# A nanobody against a cyanobacterial anti-sigma factor antagonist

The target is an anti-sigma factor antagonist from Cyanophyceae, possibly a single domain of it. The site is a mostly helical surface where hydrophobic side chains lie among polar ones.

Target sequence: MSVVVSTFQPMVIQPPETLDVSTAPVFQADLMAAIAASSADIWVDMAEVTSLDSAGLMALVTGLTRAQSLNREFYLCNVSSSARIVFELTQLDRIFAFKEESLPAKPLAA

Starting nanobody (VHH): QVQLQESGGGLVQAGGSLRLSCAASGNLSSLPVMGWYRQAPGKEREFVAAIISDRYTYYADSVKGRFTISRDNAKNTVYLQMNSLKPEDTAVYYCASLGRDYWGQGTQVTVSS

Computed backbone of the complex, before any changes:
Amino acid sequence: MSVVVSTFQPMVIQPPETLDVSTAPVFQADLMAAIAASSADIWVDMAEVTSLDSAGLMALVTGLTRAQSLNREFYLCNVSSSARIVFELTQLDRIFAFKEESLPAKPLAA
Amino acid sequence: QVQLQESGGGLVQAGGSLRLSCAASGNLSSLPVMGWYRQAPGKEREFVAAIISDRYTYYADSVKGRFTISRDNAKNTVYLQMNSLKPEDTAVYYCASLGRDYWGQGTQVTVSS
């Protein structure tokens, strides 16, 4: 009898405080590389994110779309109430899965 | 279930313009991210443009300044206005709902030199 425990550890990635046109290209590249480098589900820890624009939102959508094509779960966690409003106003709350808990299911990539 | 149908493709001379349409069978306002992808013969499908809600747009660098995405939720239609067309824009163009994995059948755009 064996338990496949190591495959249950999610990959956690943290965007910068401002996820906008100036930072989104680098974040998107890092996210896509991390998705390619692992078979783990993806958790995006939004705890530090206080500012989002359309480039930031598209980086997240791009990661979600890639994860779905690979049959992997993609979660946003620690989303502030102000950031949550942005997702609601753009209706992106309809496509993302949010983890509303104060802690991801697994303590962080650190 | 939403079905997407592209139209407006065709043959056009270099420097010309085309407007693609993508008609949704359901309520387009329930699809927050709509986009266009293209696939040239022998190449992988590549991102062209996306619109989030009815205001935020994002473009591939190769089409920025030449293409414009828009949506009209009252008509359940997404558009791609393509100006200053180049032979390199020749491809099958697909409409998609990003994050929902809905895709159209594609419409051929051919740009002659």

All structures and binding effects described here are computed predictions, and none has been measured. Numbering runs sequentially along each chain and follows no antibody scheme. Mutations are always in the binder, and each variant is built on and compared with the current lead, initially the starting nanobody.

## The binding loops on the helical face

At the start, the binder's CDR2 loop covers target Met58 and Thr90, CDR1 meets target Val61, Gln91, Arg94 and Ile95, and CDR3 reaches from target Val61 and Gln68 to Arg94 and Ile95.

Ser53Leu replaces a CDR2 serine that only grazes target Thr90. The interface afterwards is plausibly about as stable as before, so the lead stays. Leucine packs against target Thr90 and Gln91, and binder Tyr58 gains packing and a backbone hydrogen bond at target Ala55. Binder Ser29 loses its hydrogen bond to target Arg94, which may cancel those gains.

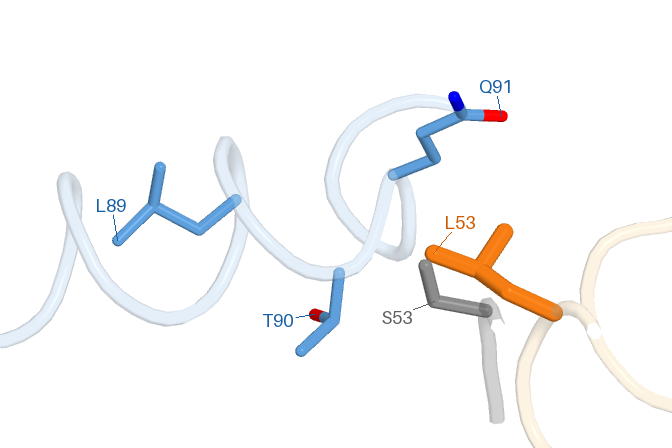
Ser53Leu beside target Leu89, Thr90 and Gln91, with the old side chain gray, the new one orange and target residues blue. Each close-up shows one of several predicted models, with close polar atoms joined by dashes; a bond that most other predictions lack is treated as absent in the text.

Pro32Leu alters a CDR1 proline resting on target Gln91 and Ile95. The predicted interaction is severely undermined, and no reliable binding mode emerges. Leucine is also hydrophobic, so proline's compact ring or its restraint on the backbone probably matters.

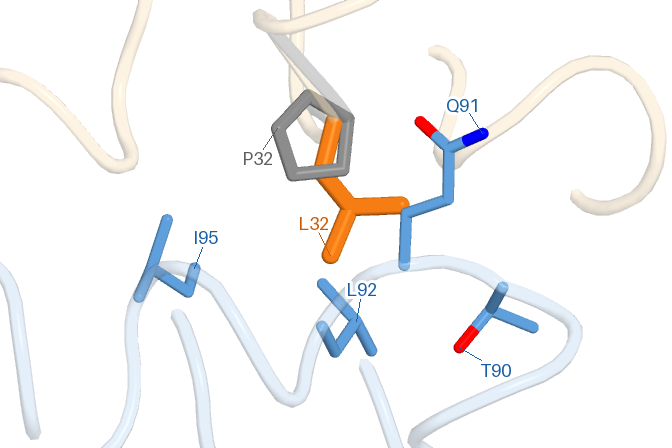
Pro32Leu overlaid on the lead's pose, with target Thr90, Gln91, Leu92 and Ile95.

Gly99Ser adds a side chain in CDR3, where the glycine backbone hydrogen-bonds to target Gln68. The probable result is a large impairment, with the binder's placement uncertain. The loop may need glycine's backbone freedom, or have no room for a side chain.

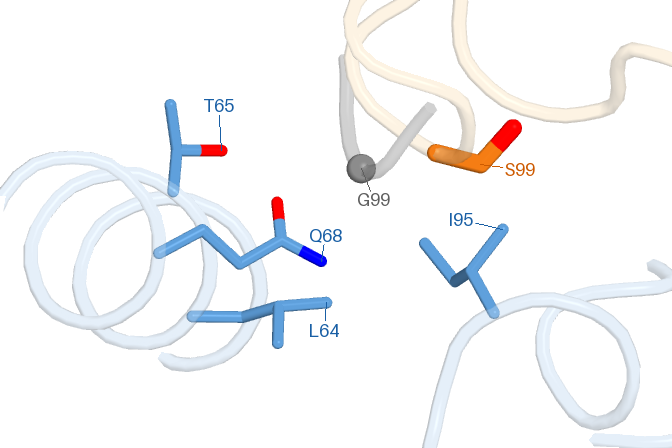
Gly99Ser overlaid on the lead's pose, with target Leu64, Thr65, Gln68 and Ile95.

Ser53Leu/Tyr58Leu/Asp101Asn changes the serine grazing target Thr90, a tyrosine lying on target Met58, and an aspartate without steady contact. The trio makes for a better predicted binder and becomes the current lead. In a shifted pose, Leu53 packs on target Gln91, Leu58 on target Met58 and Thr62, and Asn101 brushes target Gln68. The backbone hydrogen bond to target Arg94 passes from binder Ser29 to Ser30, while binder Leu98 now rests on target Thr65. Ser53Leu alone made little difference, so the other mutations probably contribute, but their shares cannot be separated.

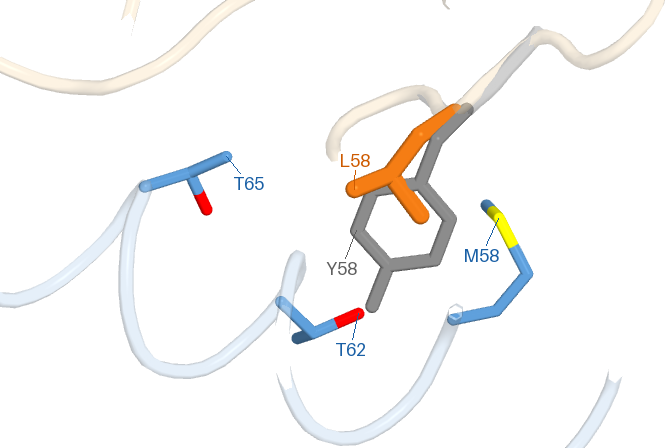
Tyr58Leu with target Met58, Thr62 and Thr65, the old binder overlaid on the new pose.

## CDR3 and its CDR1 neighbors

Leu98Asn puts a polar amide in place of the leucine on target Thr65. Predicted affinity falls, and the binding mode becomes uncertain. Asparagine has a similar branching pattern but presumably cannot supply leucine's nonpolar packing.

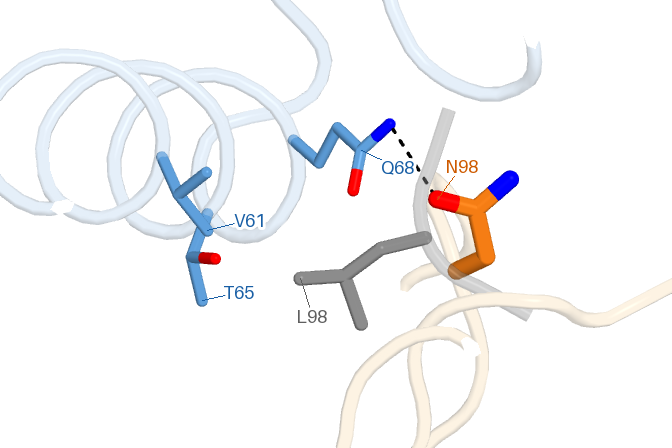
Leu98Asn with target Val61, Thr65 and Gln68.

Val33Thr/Gly99Ile/Arg100Lys replaces a valine on target Ile95, the glycine bonded to target Gln68, and an arginine just touching target Arg94. The interface is plausibly far less stable, and no dependable pose is found. Losing the glycine could suffice, given Gly99Ser, but none of these mutations is isolated.

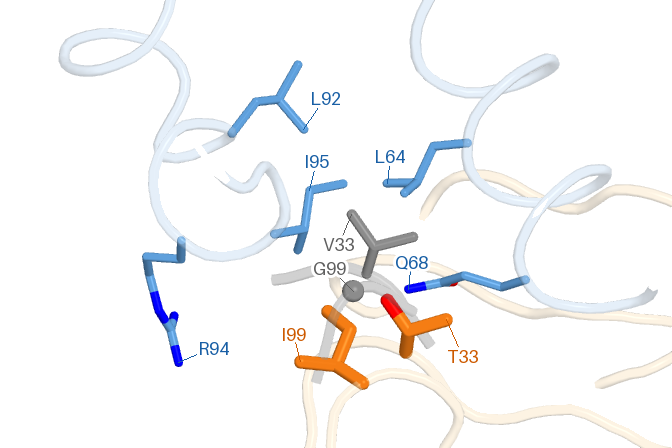
Gly99Ile and Val33Thr with target Leu64, Gln68, Leu92, Arg94 and Ile95.

Leu98Met exchanges the leucine on target Thr65 for a flexible, unbranched hydrophobic chain. The modelled interaction is undermined, and the binder has no convincing placement. Hydrophobicity alone seems insufficient here, which points to shape.

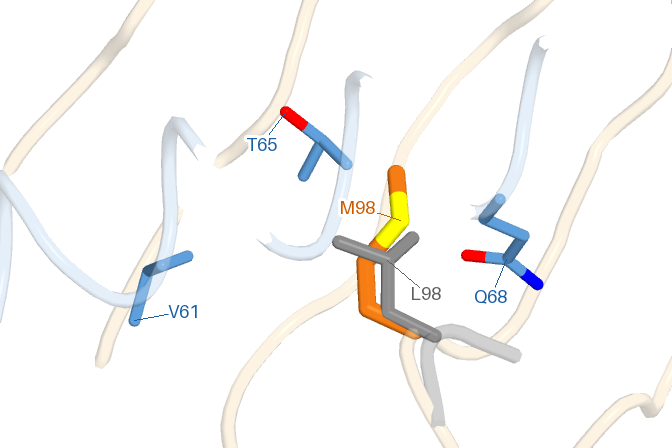
Leu98Met with target Val61, Thr65 and Gln68.

Leu98Arg brings a long, charged side chain to that same contact with target Thr65. A large impairment is probable, again without a trustworthy pose. Arginine likely fits poorly, and its charge would be costly to bury near target Val61.

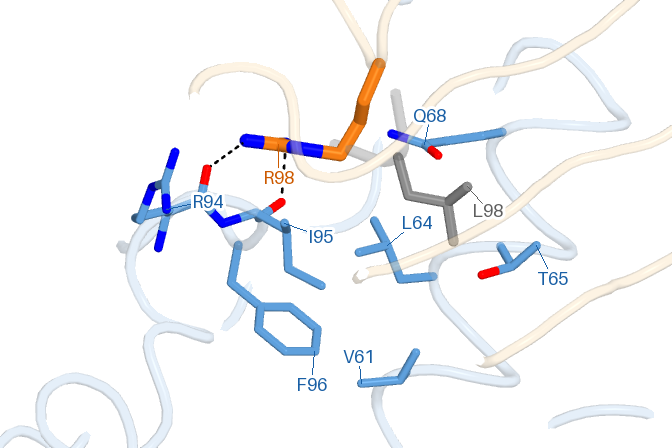
Leu98Arg with target residues including Val61, Leu64, Thr65, Gln68 and Arg94.

Pro32Ile replaces the proline, which in this lead packs on target Arg94. It makes for a much worse predicted binder, with an unresolved binding mode. Like leucine, isoleucine adds bulk and removes the ring, and either change could disturb CDR1.

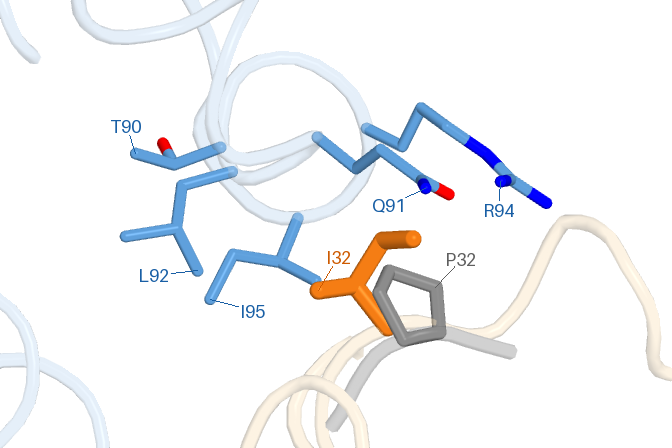
Pro32Ile overlaid on the lead's pose, with target Thr90, Gln91, Leu92, Arg94 and Ile95.

## The rim and the patch around target Gln91

Arg55Gly removes a CDR2 side chain that has no steady target contact. Predicted affinity rises sharply, and this variant becomes the current lead. Glycine makes no steady contact either, but the pose shifts. Binder Pro32 leaves target Arg94 and gains Gln91 and Leu92, binder Val33 trades target Ile95 for Met58, and binder Ser30 loses its bond to target Arg94. Contacts at the mutated position cannot explain the gain. Glycine may ease the CDR2 turn, letting the binder settle onto the hydrophobic patch.

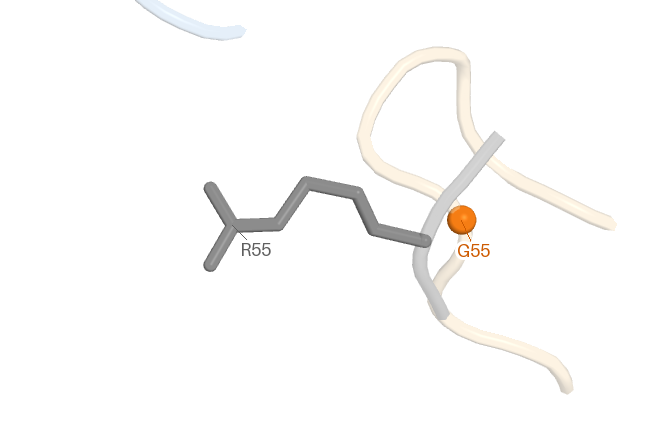
Arg55Gly, the old binder overlaid on the new pose, with no target residue close enough to draw.

Pro32Ile is now tried with the proline nestled against target Gln91, Leu92 and Ile95. The interface is plausibly much less stable, and no reliable pose results. The same result in two leads suggests that the loop itself depends on proline.

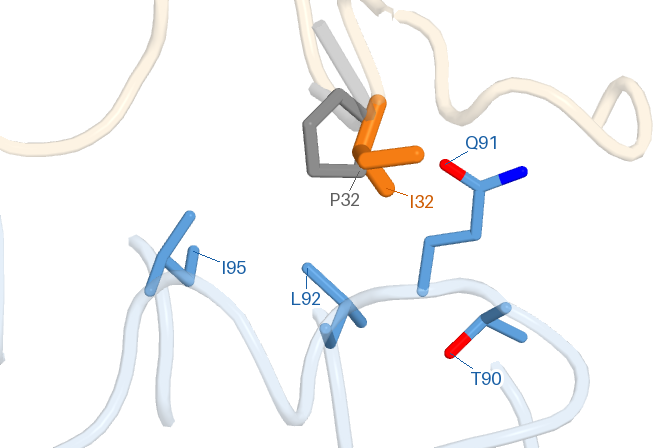
Pro32Ile overlaid on the lead's pose, with target Thr90, Gln91, Leu92 and Ile95.

Arg100Ala shortens a CDR3 arginine that packs on target Ile95. The computed interaction is badly undermined. Alanine keeps no steady contact, suggesting that arginine's long hydrocarbon stem provides useful cover for the target's isoleucine.

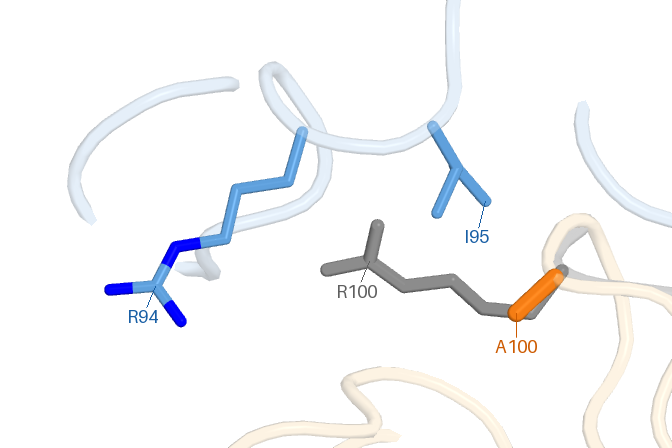
Arg100Ala with target Arg94 and Ile95.

Ser29Pro changes a CDR1 serine in only light contact with target Gln91. This is a probable improvement, and the variant becomes the current lead. Proline has no steady contact, but neighboring binder Ser30 gains a hydrogen bond to target Gln91. Proline may stiffen the loop in a shape that presents that serine.

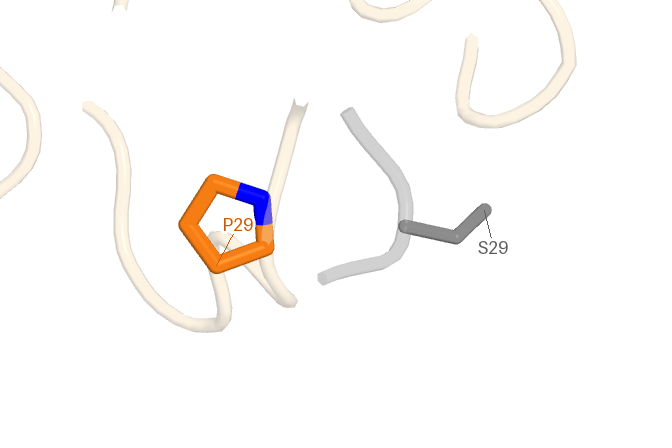
Ser29Pro, the old binder overlaid on the new pose, with no target residue close enough to draw.

## The surface around target Met58 and Val61

Pro32Ser/Tyr56Asp/Leu58Phe alters the proline on target Gln91, Leu92 and Ile95, a tyrosine on target Ser54, Ala55 and Met58, and the leucine on target Met58. Together they make for a far worse predicted binder, with no dependable placement. Two packing residues turn polar while a third grows, so the loss cannot be assigned, although it fits the sensitivity of binder Pro32.

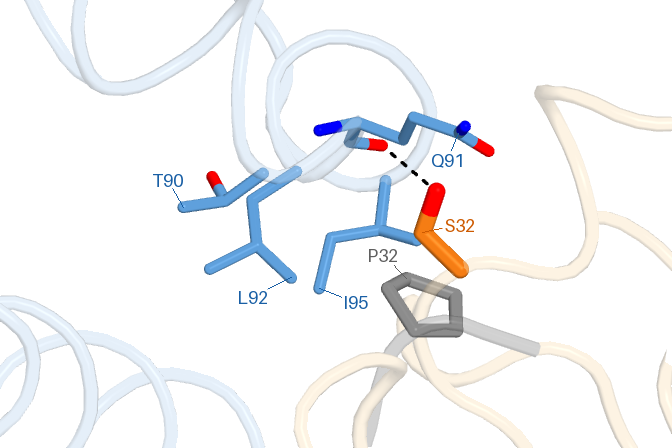
Pro32Ser with target Thr90, Gln91, Leu92 and Ile95.

Ile52Val/Leu58Phe/Asn101Ser changes an isoleucine on target Ser54, Met58 and Thr90, the leucine on target Met58, and the asparagine brushing target Gln68. Expected affinity falls steeply, and the pose is uncertain. Valine might leave a gap and phenylalanine might crowd the target's methionine, but neither is tested alone.

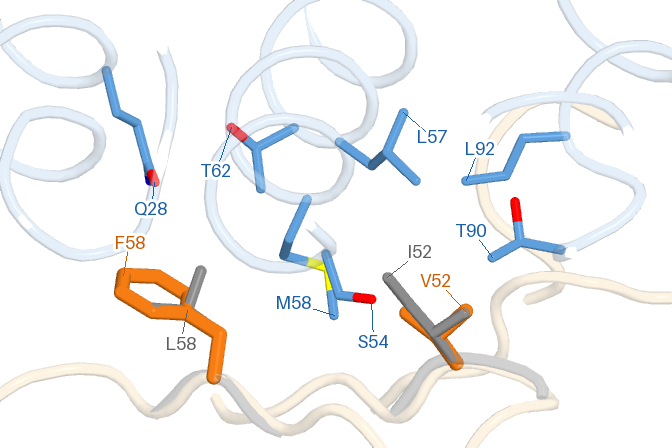
Leu58Phe and Ile52Val overlaid on the lead's pose, with target residues including Ser54, Met58, Thr62 and Thr90.

Gly99Lys places a long, charged chain on the backbone that bonds to target Gln68. The interface is plausibly far less stable, with no convincing binding mode. Since small serine also fared badly, the cause is more likely the loss of glycine than the added charge.

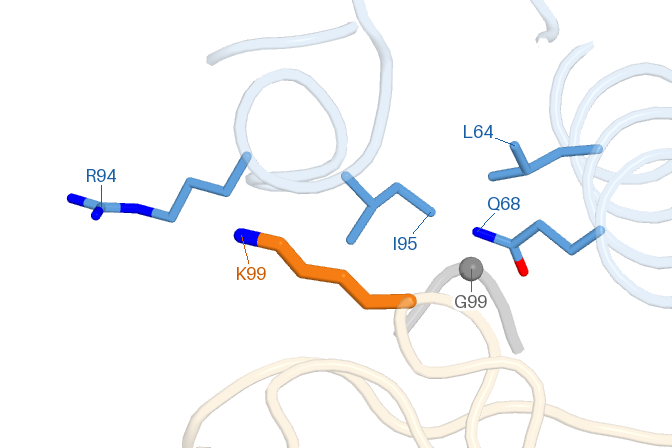
Gly99Lys with target Leu64, Gln68, Arg94 and Ile95.

Leu98Ile swaps the leucine, now on target Val61, for its isomer. The predicted interaction is strongly undermined. Isoleucine packs on target Thr65 instead, while binder Val33 loses target Met58 and Leu92, and binder Ile52 loses target Ser54. Branching closer to the backbone apparently disturbs the fit well beyond this position.

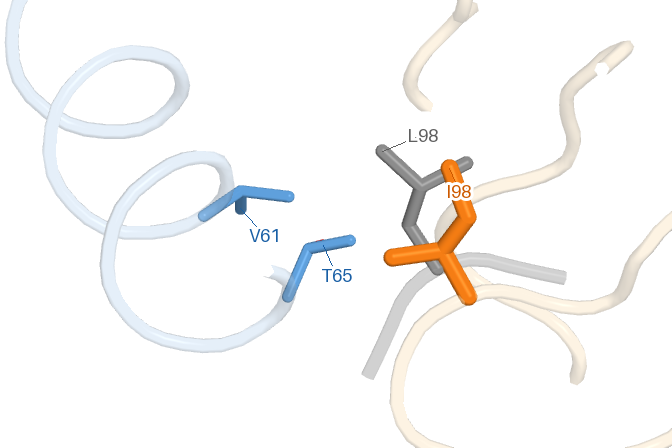
Leu98Ile with target Val61 and Thr65.

## What this target wants

The best design carries Ser29Pro/Ser53Leu/Arg55Gly/Tyr58Leu/Asp101Asn. It is predicted to bind far better than the starting nanobody, and its interface is modelled with confidence.

Final sequence: QVQLQESGGGLVQAGGSLRLSCAASGNLPSLPVMGWYRQAPGKEREFVAAIILDGYTLYADSVKGRFTISRDNAKNTVYLQMNSLKPEDTAVYYCASLGRNYWGQGTQVTVSS

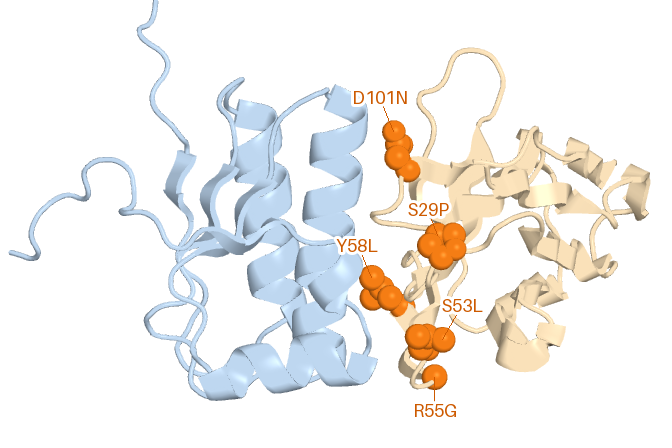
The final complex, with the target pale blue, the binder pale orange and side chains that differ from the start as orange spheres.

The predictions favor close nonpolar packing around target Met58, supplied by binder Val33, Ala50, Ile52, Tyr56 and Leu58. Target Val61 is best met by leucine at binder position 98, and target Gln91, Leu92 and Ile95 by proline at 32. Binder Arg100 adds a long side chain over target Ile95, and glycine at 99 suits the backbone bond to target Gln68. At the edges, binder Ser30 and Asp54 hydrogen-bond to target Gln91 and Ser54 respectively.

Away from direct contact, the predictions favor proline at binder position 29 and glycine at 55, probably for their effects on loop shape. They argue against shortening binder Arg100 to alanine and against replacing binder Pro32, Leu98 or Gly99, even with side chains that look chemically similar.